Sequence changes in a minibinder against a DUF2089 domain-containing protein

The target was a bacterial DUF2089 domain-containing protein.

Target sequence: MDWQELTNLTQGQPFVVERVRLAGNGVAIEGEFELPQLAQLTVADQVFVTAFVRCHGSIKEMERIFGVSYPTIKSRLNRITQMLEFVETDPAPSRAEVIDRLRRGEITTQQALSELEGRT

Starting binder sequence: SAFFGFLARKAEQVRILVRAMEKDPTPKEKDEIRQEFIKILKQVLAVAEREGMARSNIQQIKKYLSKAENGEISVDIKFDVALILLHEMIKMQ

A model of the two together, with the target as the first chain:
């Protein structure tokens, strides 16, 4: 039974791996091992992501490699993106930056207050 | 290897069908593309077990063959097959 066959049997339900045997010496390791997000993708989506990384994120290069249209590449990329979790890493804007944006009319008073209230 | 070359040719043939679907084909042209896709999947399945293709990939291709025989014309399914064949080629390296 290959790995993808196993994940098909789980019917998309979350699962953990409890036992791993090392192929070289037969040693078994027991615990609760969750799958990384990328391992949860189908093999087709893993191939797609591999190509995307090798193209340094260039959708134009993906079009060239696969000989398919931008909408076809973007559609699959969007679906995969929705399955992968990430976190916001941008720093919160400084108080001076928020006030400056308000002064320039880039944000409303309500938006500025919301940003400043979230900082304390 | 001869199987690697076979997979490369079938993957290219499927990508050509994906491109053909993207060019706003007529209903008759869609049916012709579907019939050619069926032919490709049957050719892959004819050698898949002997050549050691992963069971999950064989099962997925059989599922797509059944869908195509029942009238499915999805671009996404065809692209999926091209990616599956590429996965098999990567495993051989």
């Amino acid at each position: 039974m290959d790995w993808q066959e196993l994940t098909n049997l789980t019917q998309g339900q979350p699962f953990v791996v409890e036992r791993v045997r090392l192929a070289g010496n037969g040693v078994a390791i027991e615990g609760e091992f969750e799958l990384p997000q990328l391992a949860q993708l189908t093999v087709a989506d893993q191939v797609f992501v591999t190509a995307f990384v090798r193209c340094h994120g260039s959708i134009k290069e993906m079009e060239r490699i696969f000989g398919v249209s931008y909408p076809t590449i973007k559609s699959r990329l969007n679906r995969i993106t929705q399955m992968l979790e990430f976190v916001e890493t941008d720093p919160a804007p400084s108080r001076a930056e928020v006030i400056d944006r308000l002064r320039r009319g880039e944000i409303t008073t309500q938006q500025a207050l919301s940003e400043l209230e979230g900082r304390t | 290897s001869a199987f690697f070359g076979f997979l490369a040719r079938k993957a290219e043939q499927v990508r050509i069908l994906v491109r053909a679907m993207e060019k706003d084909p007529t209903p008759k042209e869609k049916d012709e593309i579907r019939q050619e896709f069926i032919k490709i999947l049957k050719q892959v399945l004819a050698v898949a077990e002997r050549e050691g293709m992963a069971r999950s990939n064989i099962q997925q291709i059989k599922k797509y063959l059944s869908k195509a025989e029942n009238g499915e014309i999805s671009v996404d399914i065809k692209f999926d097959v091209a990616l599956i064949l590429l996965h098999e080629m990567i495993k051989m390296q």

All structures and binding effects described here were predicted by computation, and none was measured.

The first mutant was N57→F/M89→L. In the starting binder, N57 on helix 3 only grazed target V43, and M89 on helix 4 made no lasting contact with the target. Predicted affinity rose, and this mutant became the current lead. Neither new side chain engaged the target steadily, and a hydrogen bond from the backbone of binder S56 to target D2 was lost. The contacts therefore did not explain the gain, which could not be assigned to either change alone.

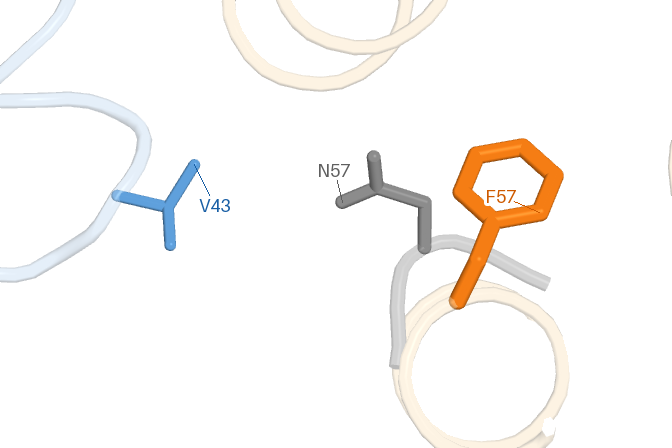
Binder change N57→F beside target V43, with the old side chain in gray, the new one in orange and the target residue in blue. These views use one predicted model apiece and draw its polar contacts as dashes; some don't hold up in repeat predictions, and the text doesn't count them.

Q60→T/D80→Y was made from that lead. Binder Q60, on helix 3, had no regular partner on the target, whereas D80, on helix 4, lay against target A44 and formed a salt bridge with target R76. Predicted affinity fell sharply, and the lead was kept. The mutant could not be placed reliably on the target. Replacing the carboxylate beside R76 with a bulky neutral ring was a plausible cause, although a contribution from Q60→T could not be excluded.

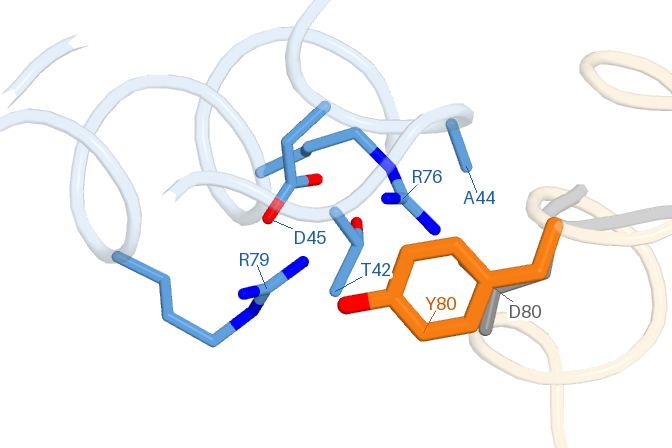
D80→Y, with the mutant superposed on the earlier design's pose, near target T42, A44, D45, R76 and R79.

The mutant Q60→F/L83→P paired another change at binder position 60 with one at L83, a helix 4 residue nestled among target A44, V47, F48, F66 and R76. The calculation strongly disfavored the pair, and neither change was retained. No dependable binding geometry emerged. Proline lacks the amide hydrogen that a helix needs, so it may have distorted helix 4 while also removing the leucine's nonpolar contacts, but its effect was not isolated.

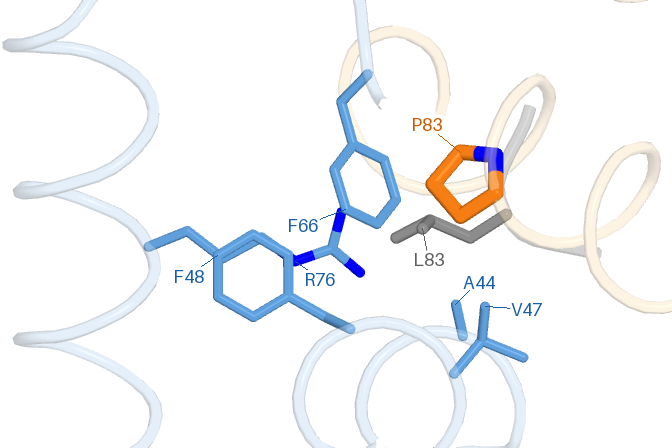
L83→P shown with target A44, V47, F48, F66 and R76.

S56→L/L83→W altered the same leucine together with binder S56, which rested against target Q4 and E5 from helix 3. The combination was predicted to diminish binding greatly and was set aside. The position of the binder on the target became uncertain. Tryptophan may have been too large for the space that leucine had filled, and a leucine at position 56 may have suited its polar neighbors poorly. Either could have accounted for the result.

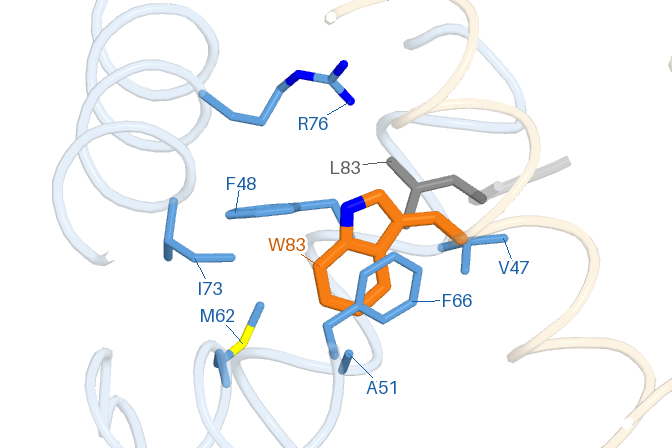
L83→W shown with target V47, F48, A51, M62, F66, I73 and R76.

The single change Q59→T shortened a binder side chain on helix 3 that only brushed target N8. It was predicted to be harmless but offered no advantage, so the lead stood. Threonine touched N8 just as lightly, and binder R55 came to rest against target E5. So marginal a contact probably left little to gain or lose.

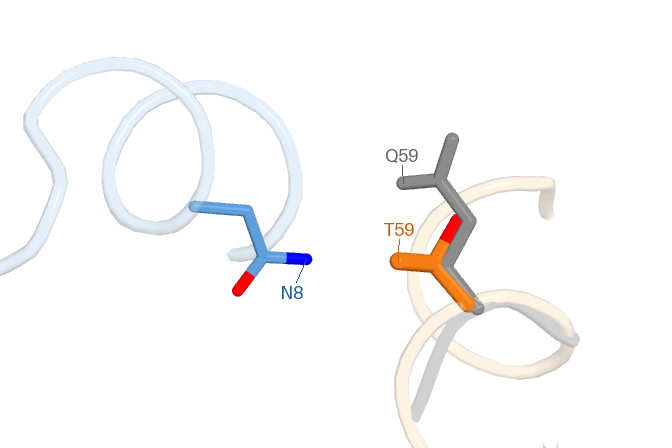
Q59→T beside target N8.

R19→L replaced an arginine on binder helix 1 that lay against G67, in a loop of the target. The change was predicted to be very harmful and was not adopted. The modelled complex was too uncertain for new contacts to be read. The lost contact with G67 hardly explained so large an effect, although a long, flexible, charged side chain may have suited the edge of this loop better than a branched hydrophobic one.

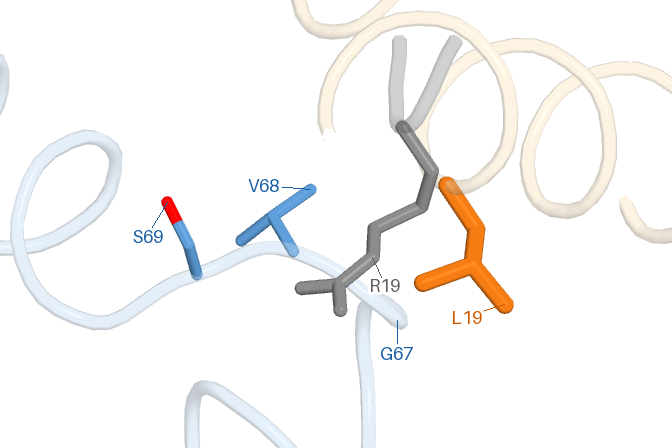
R19→L beside target G67, V68 and S69.

In A54→N, a binder loop residue in glancing contact with target D2 was given a polar amide. Predicted affinity was essentially unchanged, and the lead kept its alanine. Asparagine likewise only skimmed D2, which suggested that the amide had found no useful partner.

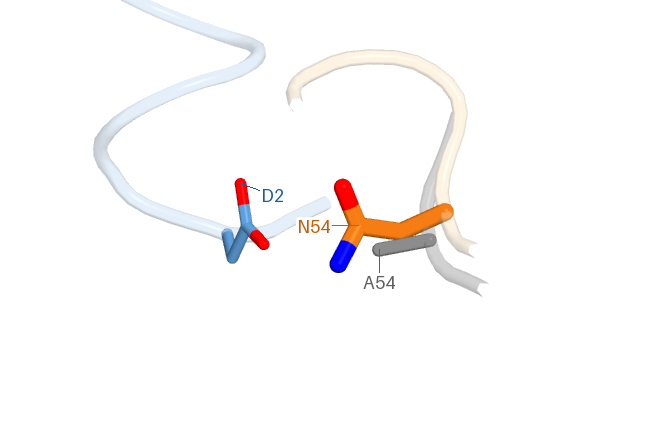
A54→N beside target D2.

V44→I/L83→M combined two conservative changes. Binder V44, on helix 2, had no persistent target contact, while L83 occupied the patch formed by target A44, V47, F48, F66 and R76. The calculation neither favored nor disfavored the mutant, and the lead was left as it was. Methionine kept those contacts except the one with R76. Nearby, binder F79 gained contact with target V68, and binder L86 lost contact with target V47. A flexible nonpolar side chain of about leucine's size thus appeared acceptable at position 83, at least alongside V44→I.

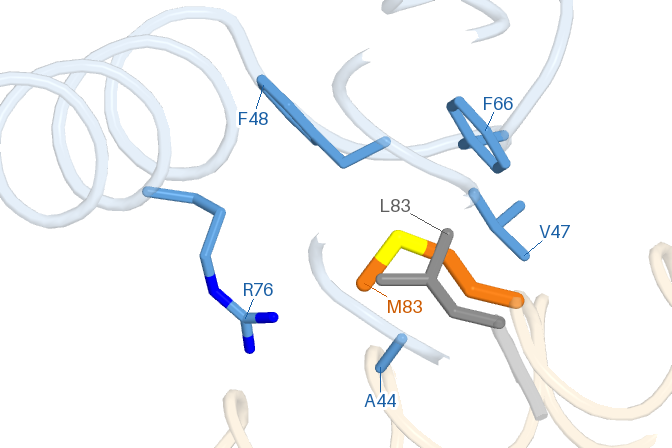
L83→M among target A44, V47, F48, F66 and R76.

H87→Q changed a residue of binder helix 4 that leaned on target V43 and V47. Predicted affinity fell, and histidine was retained. Glutamine reached the same valines, so the contacts alone did not account for the loss. The flat, rigid imidazole may have covered them more effectively than a flexible amide could.

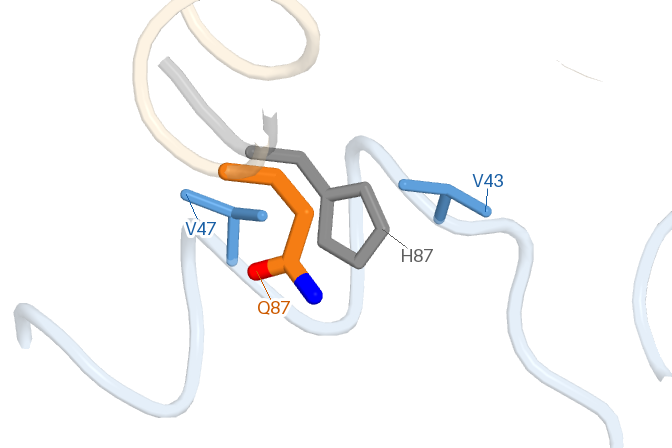
H87→Q beside target V43 and V47.

The next mutant was E22→H/R55→A. Binder E22, on helix 1, lay against target S69 and hydrogen-bonded to its backbone and to the side chains of target S69 and T72. Binder R55, on helix 3, made only slight contact with target E5. The pair was predicted to diminish binding and was dropped. Histidine touched target V68 and S69 and kept the backbone hydrogen bond, but the bonds to the hydroxyl groups disappeared, and alanine 55 made no stable contact. Binder F79 gained contact with target V68, while the backbone of binder D76 lost its hydrogen bond to target R76. A carboxylate is a good acceptor for neighboring hydroxyls, so its removal was a likely contributor, although the two changes were not separated.

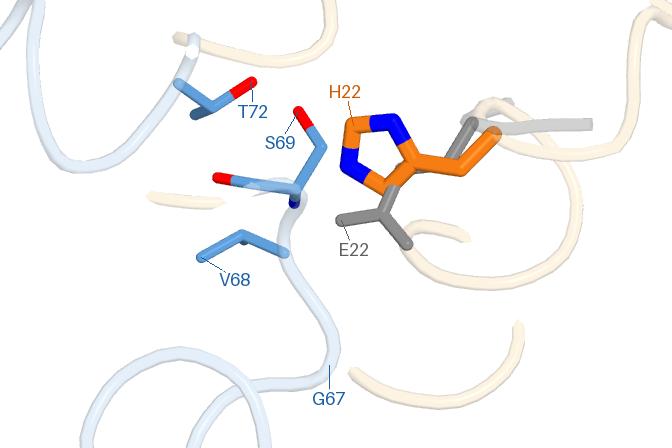
E22→H, with the earlier binder superposed on the new pose, near target G67, V68, S69 and T72.

F79→W/H87→M involved two residues of binder helix 4. F79 was surrounded by target F48, F66, T72, I73 and R76, and H87 met target V43 and V47. The mutant was disfavored by the calculation and did not replace the lead. Tryptophan kept the phenylalanine's partners and added target V68, and methionine still reached both valines, so wider contact did not mean a better predicted fit. The indole may have crowded its site, or the loss of the histidine ring may have been costly, as H87→Q had suggested.

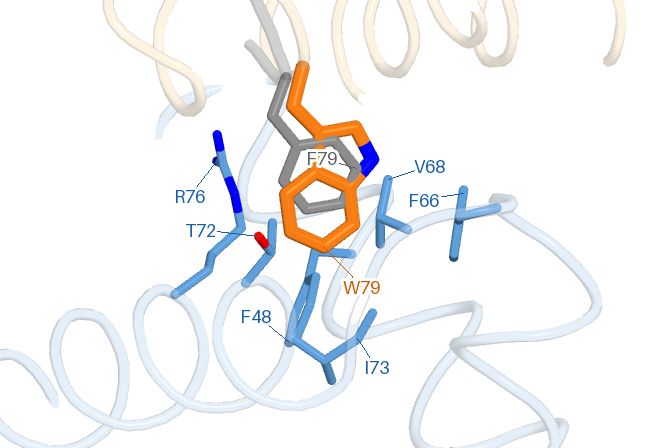
F79→W among target F48, F66, V68, T72, I73 and R76.

L83→A, made on its own, trimmed the binder leucine that contacted target A44, V47, F48, F66 and R76 to a methyl group. This was predicted to be harmful, and leucine stayed. Alanine reached only A44 and V47. Binder L86 also lost target V47, although binder F79 picked up target V68. The short side chain probably left unfilled the nonpolar space beside target F48 and F66, which both leucine and methionine had reached.

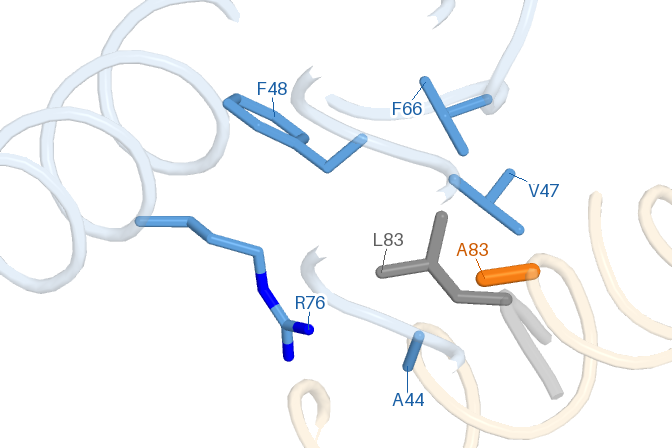
L83→A among target A44, V47, F48, F66 and R76.

D80→T was a single change at the binder aspartate that adjoined target A44 and paired with target R76. Predicted affinity fell steeply, and the change was discarded. No trustworthy arrangement of the complex was obtained. Threonine is close to aspartate in size but uncharged, so this result and the earlier mutant containing D80→Y both pointed to the salt bridge with R76 as important. The branched shape of threonine may also have sat poorly in the helix.

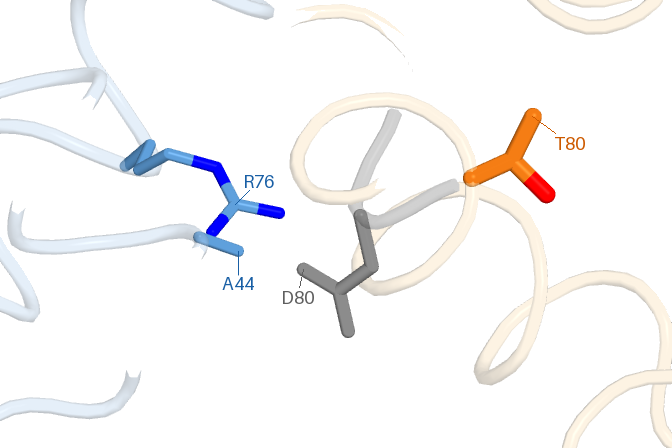
D80→T, with the mutant superposed on the earlier design's pose, near target A44 and R76.

A82→Y placed a large aromatic side chain on binder helix 4, where alanine had made no sustained contact with the target. It was predicted to boost binding, and the mutant became the current lead, with N57→F/M89→L still in place. Tyrosine settled against target F66 and hydrogen-bonded to its backbone. Binder R15 gave up its packing against F66 for contact with target G67 and a hydrogen bond to that glycine's backbone, and binder R55 came against target E5. Contacts from binder F79 to target I73 and from binder L83 to target F48 were lost. Tyrosine probably helped by spanning a gap that alanine could not, offering a ring to the nonpolar side chain of F66 and a hydroxyl to its main chain.

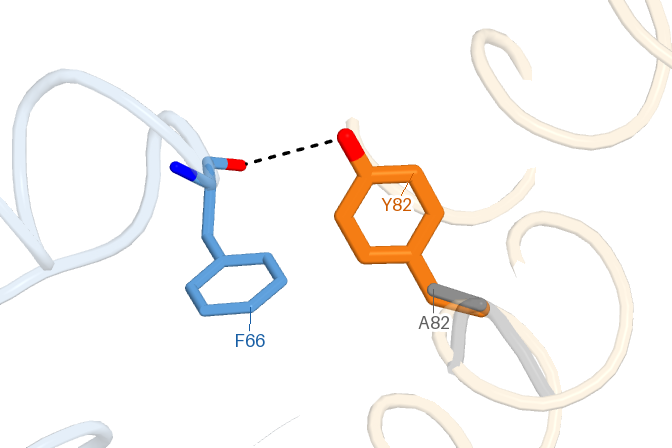
A82→Y beside target F66.

A54→L/K78→L was built on the new lead. In the binder, loop residue A54 scarcely reached target D2, and K78 on helix 4 had no consistent target contact. The pair was predicted to be helpful, and both changes passed into the current lead. Leucine 54 made fuller contact with D2, leucine 78 still did not engage the target, and binder L83 lost contact with target R76. The added surface at position 54, which asparagine had not supplied, may have contributed. An indirect effect of removing the charge at position 78 was also possible, and neither change could be credited alone.

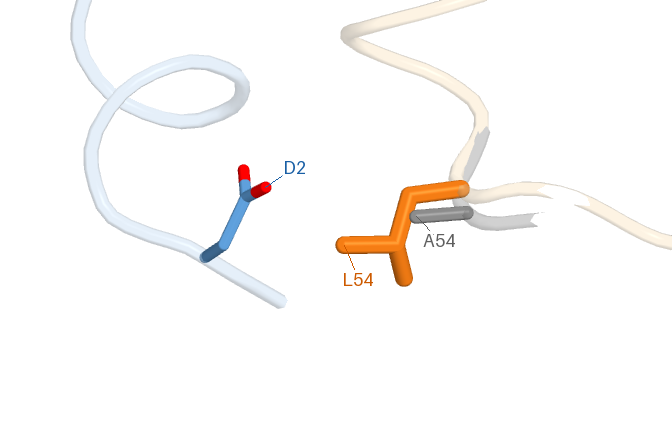
A54→L beside target D2.

R19→Y returned to the arginine on binder helix 1, which in the current lead rested on target V68. Predicted affinity fell, and arginine was kept. Tyrosine found no steady hold on the target. Together with R19→L, this suggested that neither aliphatic nor aromatic bulk could stand in for the reach or charge of arginine beside this loop.

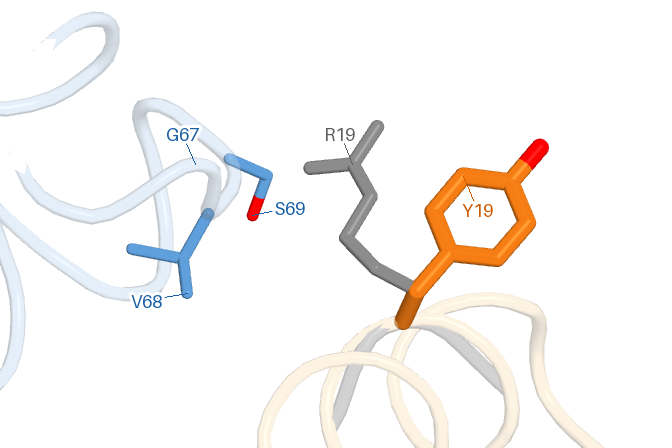
R19→Y beside target G67, V68 and S69.

L83→F introduced a ring in place of the binder leucine, which by then touched target A44, V47 and F66. The calculation disfavored the change, and the lead was unaltered. Phenylalanine kept these partners and added target F48, but binder F79 lost its contact with target F66. The ring may have competed with F79 for the same nonpolar surface, consistent with a site suited to a side chain of intermediate size.

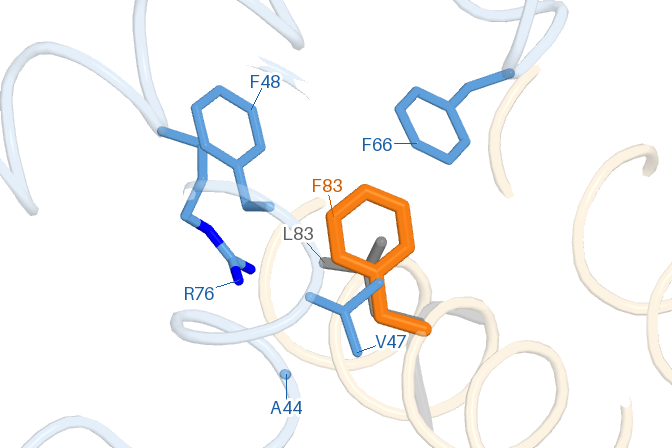
L83→F among target A44, V47, F48, F66 and R76.

The best design overall carried A54→L/N57→F/K78→L/A82→Y/M89→L. Its predicted affinity was far above that of the starting binder, and its interface was modelled with confidence.

Final binder sequence: SAFFGFLARKAEQVRILVRAMEKDPTPKEKDEIRQEFIKILKQVLAVAEREGMLRSFIQQIKKYLSKAENGEISVDILFDVYLILLHELIKMQ

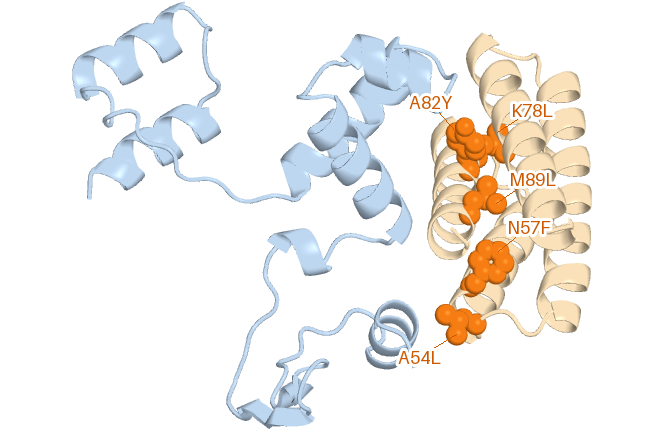
The whole final complex, with the target in pale blue, the binder in pale orange and the side chains that differ from the start as orange spheres.

Taken together, the predictions favored a binder whose helix 4 covered the nonpolar target surface around V43, V47, F48 and F66 with closely fitting side chains. On the binder, this meant phenylalanine at 79, a tyrosine at 82 able to reach the backbone of target F66, a medium-sized nonpolar residue such as leucine or methionine at 83, and histidine at 87. Around that core, they favored keeping binder D80 opposite target R76, binder R19 beside the target loop from G67 to S69 and, on less direct evidence, binder E22 facing the hydroxyls of target S69 and T72. The changes at binder positions 54, 57, 78 and 89 were favored only as pairs, and small polar changes at 54 and 59 made little predicted difference. The calculation disfavored neutral replacements for binder D80, leucine or tyrosine at 19, alanine or phenylalanine at 83, and glutamine at 87. Proline or tryptophan at 83, tryptophan at 79 and methionine at 87 appeared only in disfavored double mutants, so the predictions argued against them less firmly.